An aspartate sits beside a leucine on one helix of the target, a bacterial ribonuclease inhibitor, at a site that also takes in a second helix and a loop rich in glycine and glutamate. The binder is a 93-residue helical miniprotein.

Target sequence: MSDKPVIEIDGARFRTLNGFYDEIERALLGPGVRWGRNLDAFNDVLRGGFGITPAGGFVIRWRRSARSRERLGVGRGGQQLFDTLVEIIRVHGPGGEEAEDGVDLELL

Starting binder sequence: MLPEGIDAEMLRRVLRELEEREDASPEEIVEFMRSNEEVREFIEYVASPPKGSGVRQVLQFLEEEGGLPPEDSARYFLRLLIRKARRLLREAQ

In silico complex, binder last:
Amino acid sequence: MSDKPVIEIDGARFRTLNGFYDEIERALLGPGVRWGRNLDAFNDVLRGGFGITPAGGFVIRWRRSARSRERLGVGRGGQQLFDTLVEIIRVHGPGGEEAEDGVDLELL
Amino acid sequence: MLPEGIDAEMLRRVLRELEEREDASPEEIVEFMRSNEEVREFIEYVASPPKGSGVRQVLQFLEEEGGLPPEDSARYFLRLLIRKARRLLREAQ
Repeated sequence: MSDKPVIEIDGARFRTLNGFYDEIERALLGPGVRWGRNLDAFNDVLRGGFGITPAGGFVIRWRRSARSRERLGVGRGGQQLFDTLVEIIRVHGPGGEEAEDGVDLELL
Repeated sequence: MLPEGIDAEMLRRVLRELEEREDASPEEIVEFMRSNEEVREFIEYVASPPKGSGVRQVLQFLEEEGGLPPEDSARYFLRLLIRKARRLLREAQ
């Protein structure tokens, strides 16, 4: 059983990168937090930016993540925004270069 | 161990070039990453399996017009490359 807080996001709630940022605001940051709403800013949030990230790390539980993979596909040649977001999260968890941040990812 | 074709001096040059552009505009970052041969060689090295897929996406971002918007992604990818270069230099020393 994990001691870490669980932050749930739901692939059924958004279809776009802006929608993903809205989901992060709802689930992790809270209303009224101003942040850059770009990939670099998202990375900083996971690193503990804005002072909101739970101490000791947390779990991102991404429900219906297969829908996110379908919906967030962008670009010719199959580049997947979903894969980029997952890799950003995994930098801060097991096996990542900043694993000390303690961010676990569950893709459901 | 440093990969074939990349040495510590090249990595230090690449790192300096990347760090100088941390505050550059997204458009300037993309132009830099596309035009600098040593940076391109570095990207290709770190994108090789089994390295992280995030670096492969930098290659796709740079070589496929119409991918992720530079405003949303360019600085992230620049900083990703900075982290990779710093890690490799630490491991070489």

Every structure and binding outcome described here is computed, not measured. Each candidate carries mutations in the binder and is compared with the parent, the best design so far.

## Candidate 1

K51->N and L68->R alter two loop residues. K51 has no steady target contact, while L68 rests against target L81. The pair decreases predicted affinity, and the model cannot place the binder reliably. Swapping a hydrophobic contact for a charge may be costly, but neither mutation is isolated.

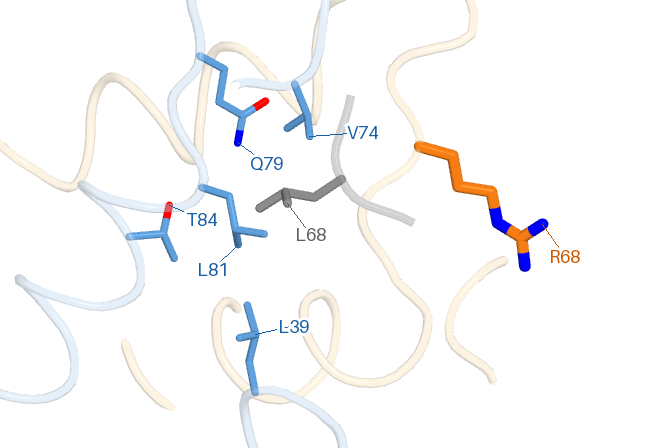
L68->R overlaid on the parent's pose near target L39, V74 and L81, with the old side chain gray, the new one orange and the target blue. Here and below, any dashes link polar atoms that lie close in one sampled model; only those that persist from model to model count as bonds in the text.

## Candidate 2

L68->R is paired with G67->F, at a loop glycine that grazes target G75 and Q79. In the model, these mutations hurt binding and leave the pose uncertain. The mutation shared with candidate 1 suggests that this parent relies on its leucine against target L81.

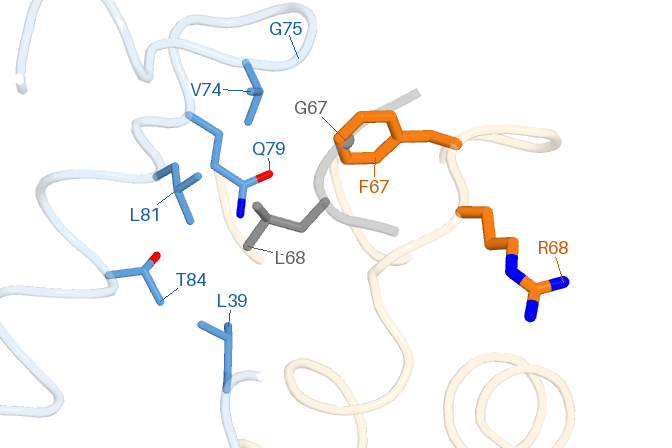
G67->F and L68->R overlaid on the parent's pose near target G75, Q79 and L81.

## Candidate 3

S53->E and Q57->E change helix 4, where S53 hydrogen-bonds to target E87 and Q57 both hydrogen-bonds to and leans on target T84. The model reports impaired binding, with no dependable pose. Two new carboxylates facing target D83 and E87 would probably be repelled.

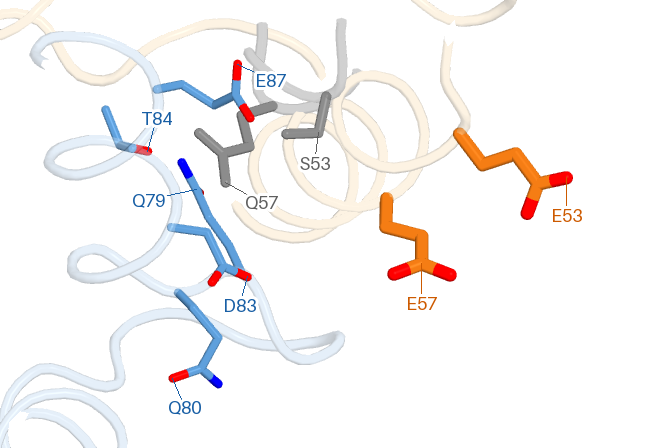
S53->E and Q57->E overlaid on the parent's pose near target D83, T84 and E87.

## Candidate 4

Q60->N shortens a helix 4 residue lying against target Q79, and R83->K replaces a helix 5 arginine close to the like charge of target R47. The variant looks like a worse binder in the prediction, and its placement is unresolved. Asparagine may fall short of target Q79, while lysine keeps the positive charge.

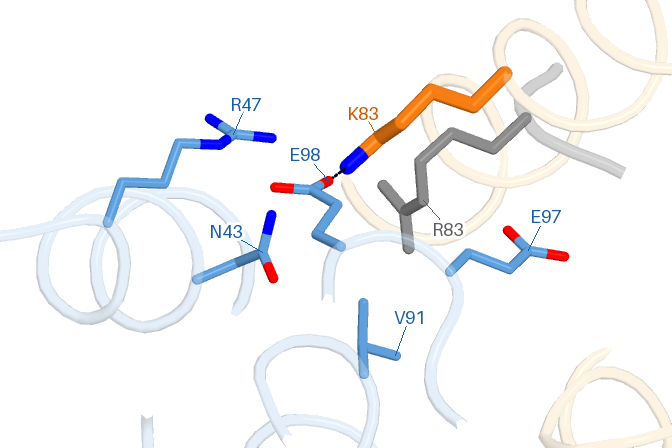
R83->K near target N43, R47 and E97.

## Candidate 5

S53->R and Q57->F replace the hydrogen-bond partners of target E87 and T84, and P70->D changes a loop residue with no steady contact. Predicted binding improves, and this candidate becomes the parent.

The pose shifts. R53 forms a salt bridge with target E87, lies along target R90 despite their shared charge, and makes a backbone hydrogen bond to target G95. F57 covers target D83, T84 and E87, while D70 only brushes target R76. The backbones of binder G54 and V55 now bond to target E97, and binder F61 meets target Q79. Binder L68 leaves target L81, and binder D72 loses target L17 and its backbone bond to target L39. A positive charge and a broad ring plausibly suit this acidic helix, although the three mutations cannot be credited separately.

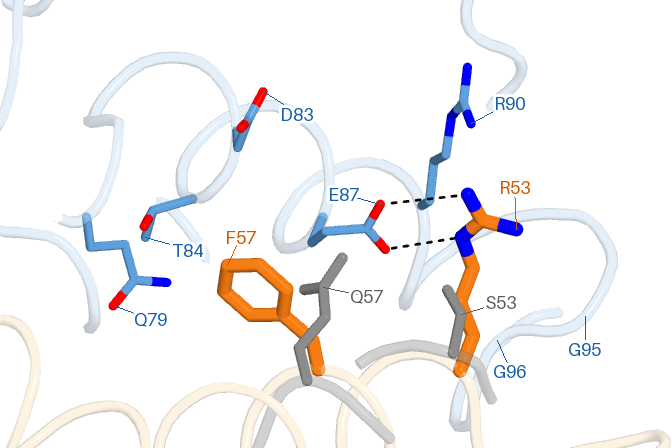
S53->R and Q57->F near target T84, E87 and R90, with the old binder overlaid on the new pose.

## Candidate 6

R79->H replaces a helix 5 arginine that forms a salt bridge with target D40. The mutation greatly boosts predicted binding and is carried forward. H79 hydrogen-bonds to target D40 and packs against it. A compact ring may fit the aspartate better than a long, flexible arginine, outweighing the lost charge pair.

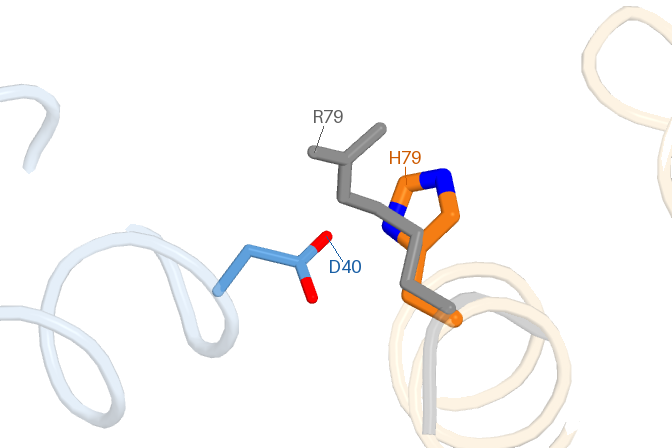
R79->H beside target D40.

## Candidate 7

S73->V changes a helix 5 serine in marginal contact with target L39 and T84. It sharply decreases predicted affinity. V73 packs against target L39, and binder D70 and R87 gain hydrogen bonds to the backbones of target R76 and E97, respectively. These apparently useful contacts do not explain the loss.

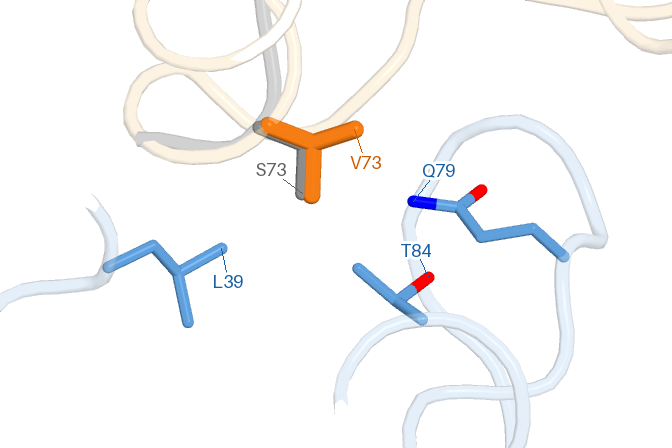
S73->V near target L39, Q79 and T84.

## Candidate 8

G67->F and L68->R return on the current parent, where both loop residues skim target G77 and L68 also skims target R76. The pair neither helps nor hurts modelled binding and is not kept. F67 lies on target G77 and Q79, and R68 makes a backbone bond to target G77, but binder L80 loses target E97. The contrast with candidate 2 may arise because L68 no longer has a contact with target L81 to lose.

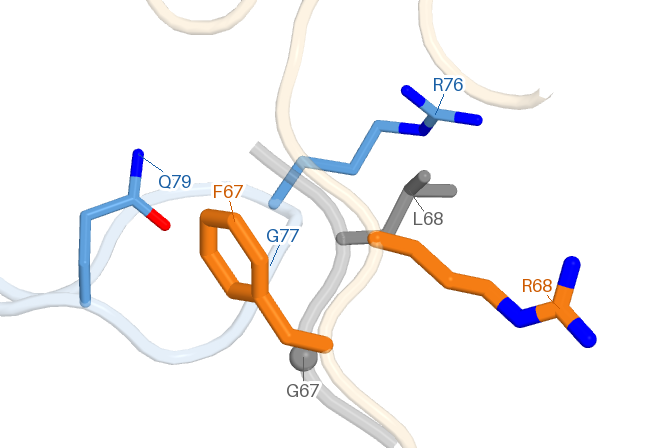
G67->F and L68->R near target R76, G77 and Q79.

## Candidate 9

P26->A changes a helix 2 residue without a steady contact, and K51->N replaces a lysine that now lightly touches target G95, G96, E97 and E100. The model reports severely impaired binding. Neither new residue holds a contact, and the backbone bonds from binder R53, G54 and V55 to target G95 and E97 disappear. New contacts from binder F61, Y76 and K84, the last a salt bridge with target E97, apparently cannot make up for the loosened loop.

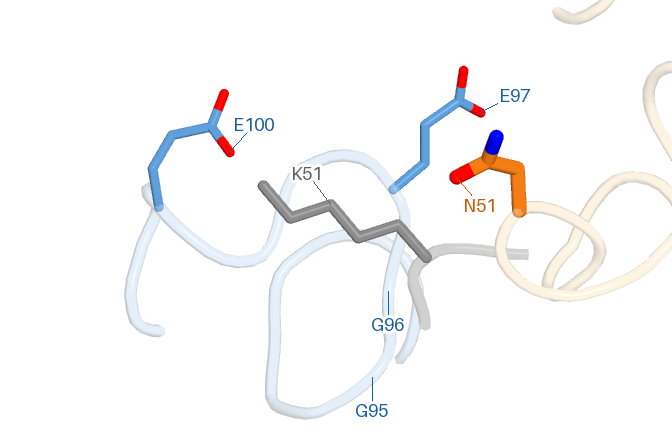
K51->N near target G95, G96, E97 and E100.

## Candidate 10

Q60->R changes a helix 4 residue that has no steady contact in this parent. The variant is predicted to be a much worse binder. R60 forms a salt bridge with target E87, but in a different pose. It may compete with binder R53 for that glutamate and pull the binder out of position.

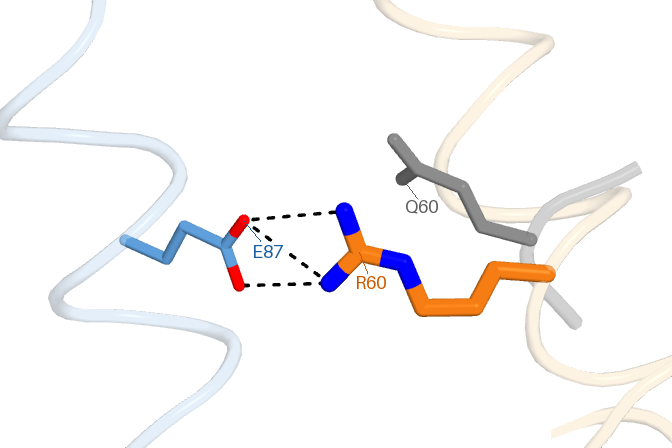
Q60->R near target E87, with the old binder overlaid on the new pose.

## Candidate 11

E27->I, D72->M and R75->M make three charged positions hydrophobic. E27 in helix 2 has no steady contact, while in helix 5, D72 rests on target L39 and R75 grazes target D40. Modelled binding deteriorates sharply, and no reliable pose emerges. The polar surroundings of target L39 may favor polar partners, though the responsible mutation is unknown.

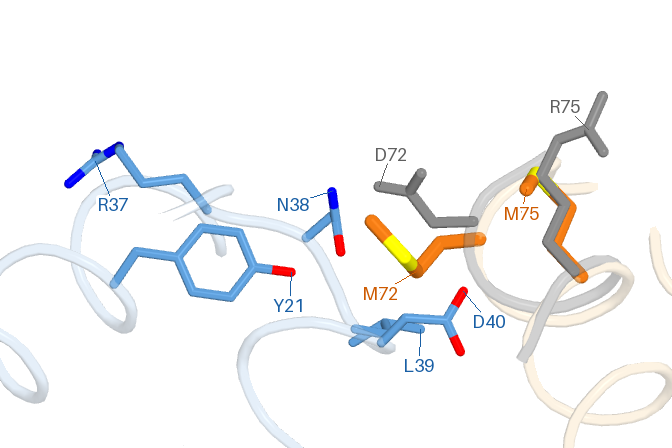
D72->M and R75->M overlaid on the parent's pose near target N38, L39 and D40.

## Candidate 12

E17->K reverses a charge in helix 1, at a position without a steady target contact. It leaves predicted binding about the same, and the parent stays. K17 also makes no contact, which probably explains the tolerance.

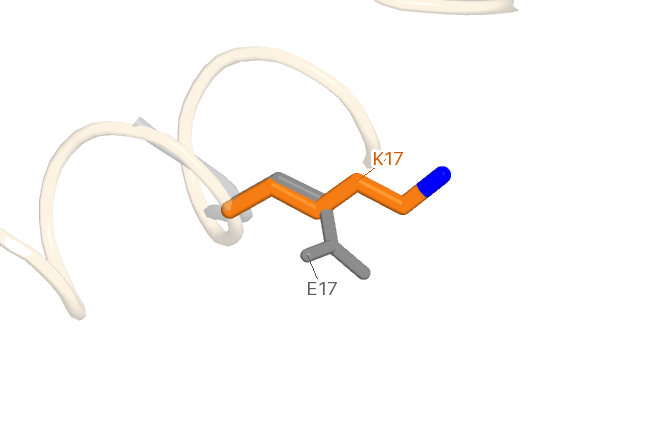
E17->K, with no target residue near enough to draw.

## Candidate 13

F57->M and F61->Y alter helix 4, where F57 covers target D83, T84 and E87 and F61 just reaches target Q79. Together they greatly decrease predicted affinity. M57 keeps target T84 and E87 but not D83, and Y61 hydrogen-bonds to target Q79. Binder R53 loses its backbone bond to target G95, and binder L80 loses target E97. Either the missing ring or the added hydroxyl could unsettle the helix's seating.

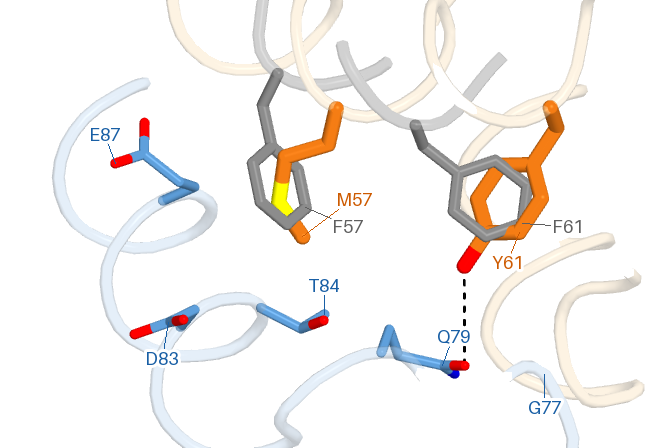
F57->M and F61->Y near target Q79, D83, T84 and E87.

## Candidate 14

P50->M, R53->T and Y76->E are combined. Loop residue P50 brushes target G95, R53 engages target E87, R90 and G95, and Y76 in helix 5 packs against target L39, N43 and I88. The mutations badly hurt computed binding and leave no trustworthy pose. Threonine cannot form the salt bridge, and glutamate is probably a poor match for the largely nonpolar patch under the tyrosine.

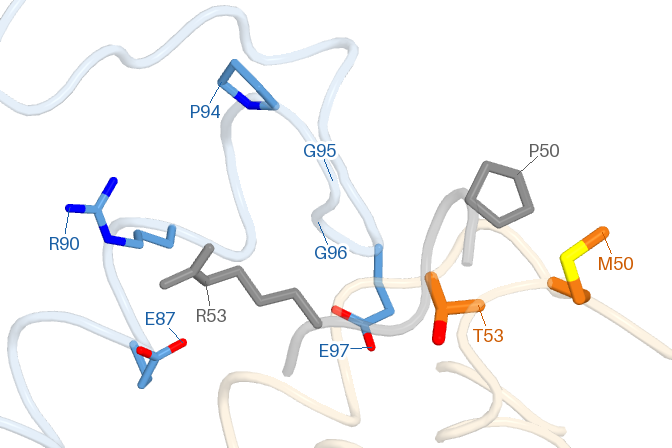
P50->M and R53->T overlaid on the parent's pose near target E87, R90 and G95.

## Candidate 15

K51->N and L68->R are repeated on the current parent, where K51 skims the target's acidic loop and L68 skims target R76 and G77. The model reports strongly impaired binding. N51 only grazes target G95, G96 and E97, and R68 only target R76. Charge repulsion there is possible, but R68 is tolerated in candidate 8, and such faint contacts leave the cause open.

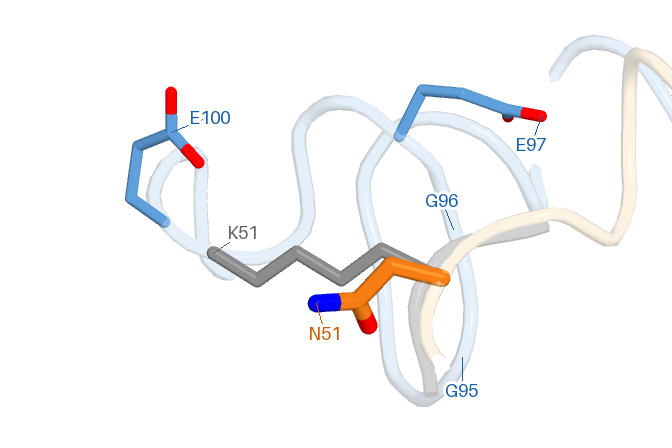
K51->N near target G95, G96, E97 and E100.

## Candidate 16

P69->M changes a loop residue brushing target R76, D72->S shortens one resting on target L39, and R87->S replaces a helix 5 arginine paired with target E100. The variant looks like a far worse binder in the model, which cannot settle on a pose. Removing contacts at both ends of helix 5 is a plausible cause.

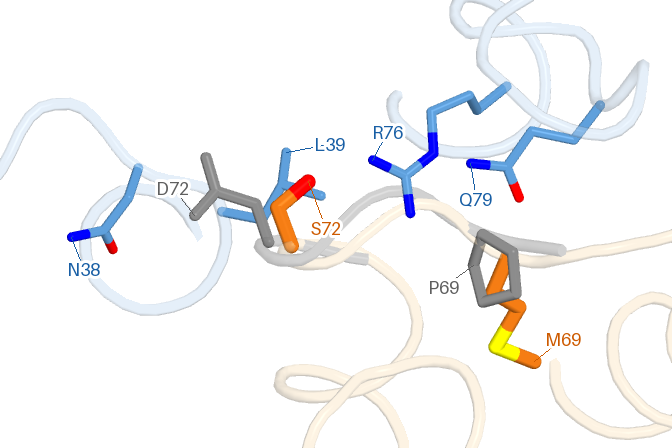
P69->M and D72->S overlaid on the parent's pose near target N38, L39 and R76.

## Candidate 17

K51->D reverses the charge of the lysine skimming target G95, G96, E97 and E100. Predicted binding remains comparable, and the parent is retained. D51 still grazes the first three, and binder R87 gains a hydrogen bond to the backbone of target E97. The lysine's charge therefore seems dispensable, even beside an acidic loop.

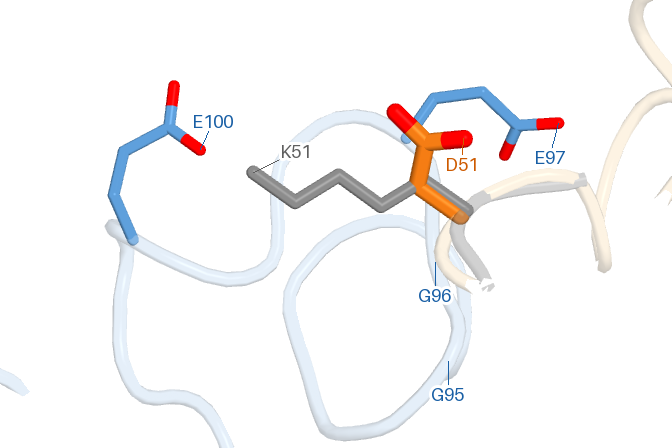
K51->D near target G95, G96, E97 and E100.

## Candidate 18

D7->T, at a loop position with no steady contact, accompanies K51->N beside the target's acidic loop. The pair does not appreciably alter predicted binding and is not kept. T7 makes no contact, N51 hydrogen-bonds to the backbone of target G96, and binder R87 bonds to that of target E97. N51 lacks this bond in candidates 9 and 15, which may partly explain their poorer outcomes.

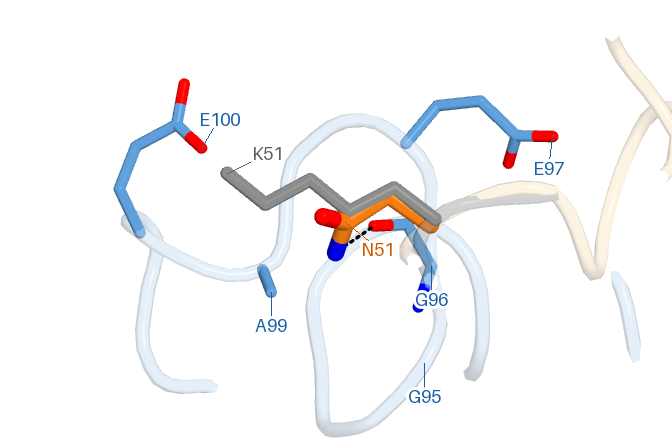
K51->N near target G95, G96, E97 and A99.

## Candidate 19

K51->N is combined with S73->V, replacing residues that lightly touch the target's acidic loop and target L39 and T84, respectively. The pair increases predicted affinity and is carried forward.

N51 hydrogen-bonds to the backbone of target G96, and V73 packs against both target L39 and T84, where in candidate 7 it packs only against L39. Binder L68 settles on target R76, and binder D70 and R87 bond to the backbones of target R76 and E97. Since S73->V alone is strongly unfavorable, its value appears to depend on N51, whose hold on the loop may help seat the valine.

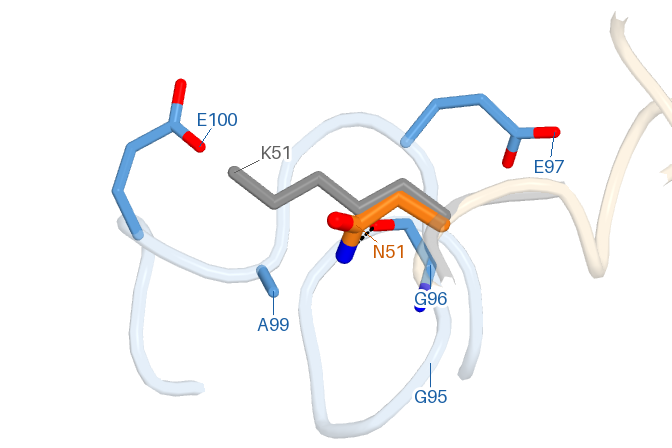
K51->N near target G95, G96, E97 and E100.

## What the target favors

Candidate 19 is the best design overall, carrying K51->N, S53->R, Q57->F, P70->D, S73->V and R79->H. Its modelled interface is confident, and it is predicted to bind far better than the starting design.

Final binder sequence: MLPEGIDAEMLRRVLRELEEREDASPEEIVEFMRSNEEVREFIEYVASPPNGRGVRFVLQFLEEEGGLPDEDVARYFLHLLIRKARRLLREAQ

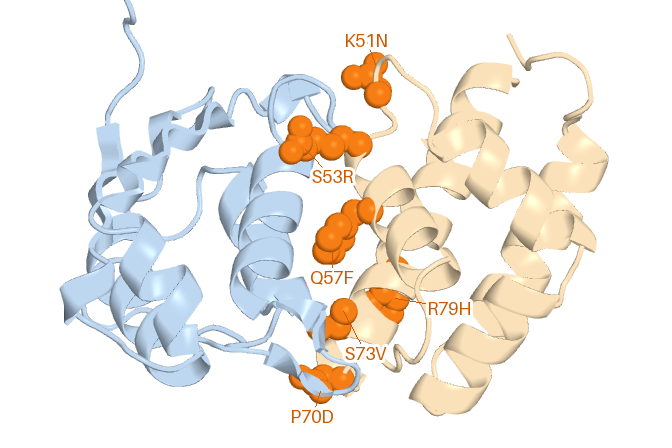
The final complex, with the target pale blue, the binder pale orange and side chains that differ from the start as orange spheres.

The predictions favor an interface carried by binder helices 4 and 5. On helix 4, they favor arginine at 53 for target E87 and an aromatic ring at 57 over target T84 and E87. On helix 5, histidine at 79 for target D40 gives the clearest single gain. Binder Y76 covers target N43 and I88, D72 rests on target L39, and a small hydrophobic valine at 73 is favored only alongside asparagine at 51.

The target's 95–100 loop is held by hydrogen bonds from binder N51 and the backbone of residues 52–55, and by salt bridges from binder R83 and R87 to target E98 and E100. At the other edge, binder E27, L68 and D70 engage target R76.

The predictions disfavor glutamates at 53 and 57 together, arginine at 60, and combinations that remove binder F57, D72 or Y76 or loosen the hold on the acidic loop. An added contact counts for little on its own, and a mutation's predicted effect can reverse with the residues that accompany it.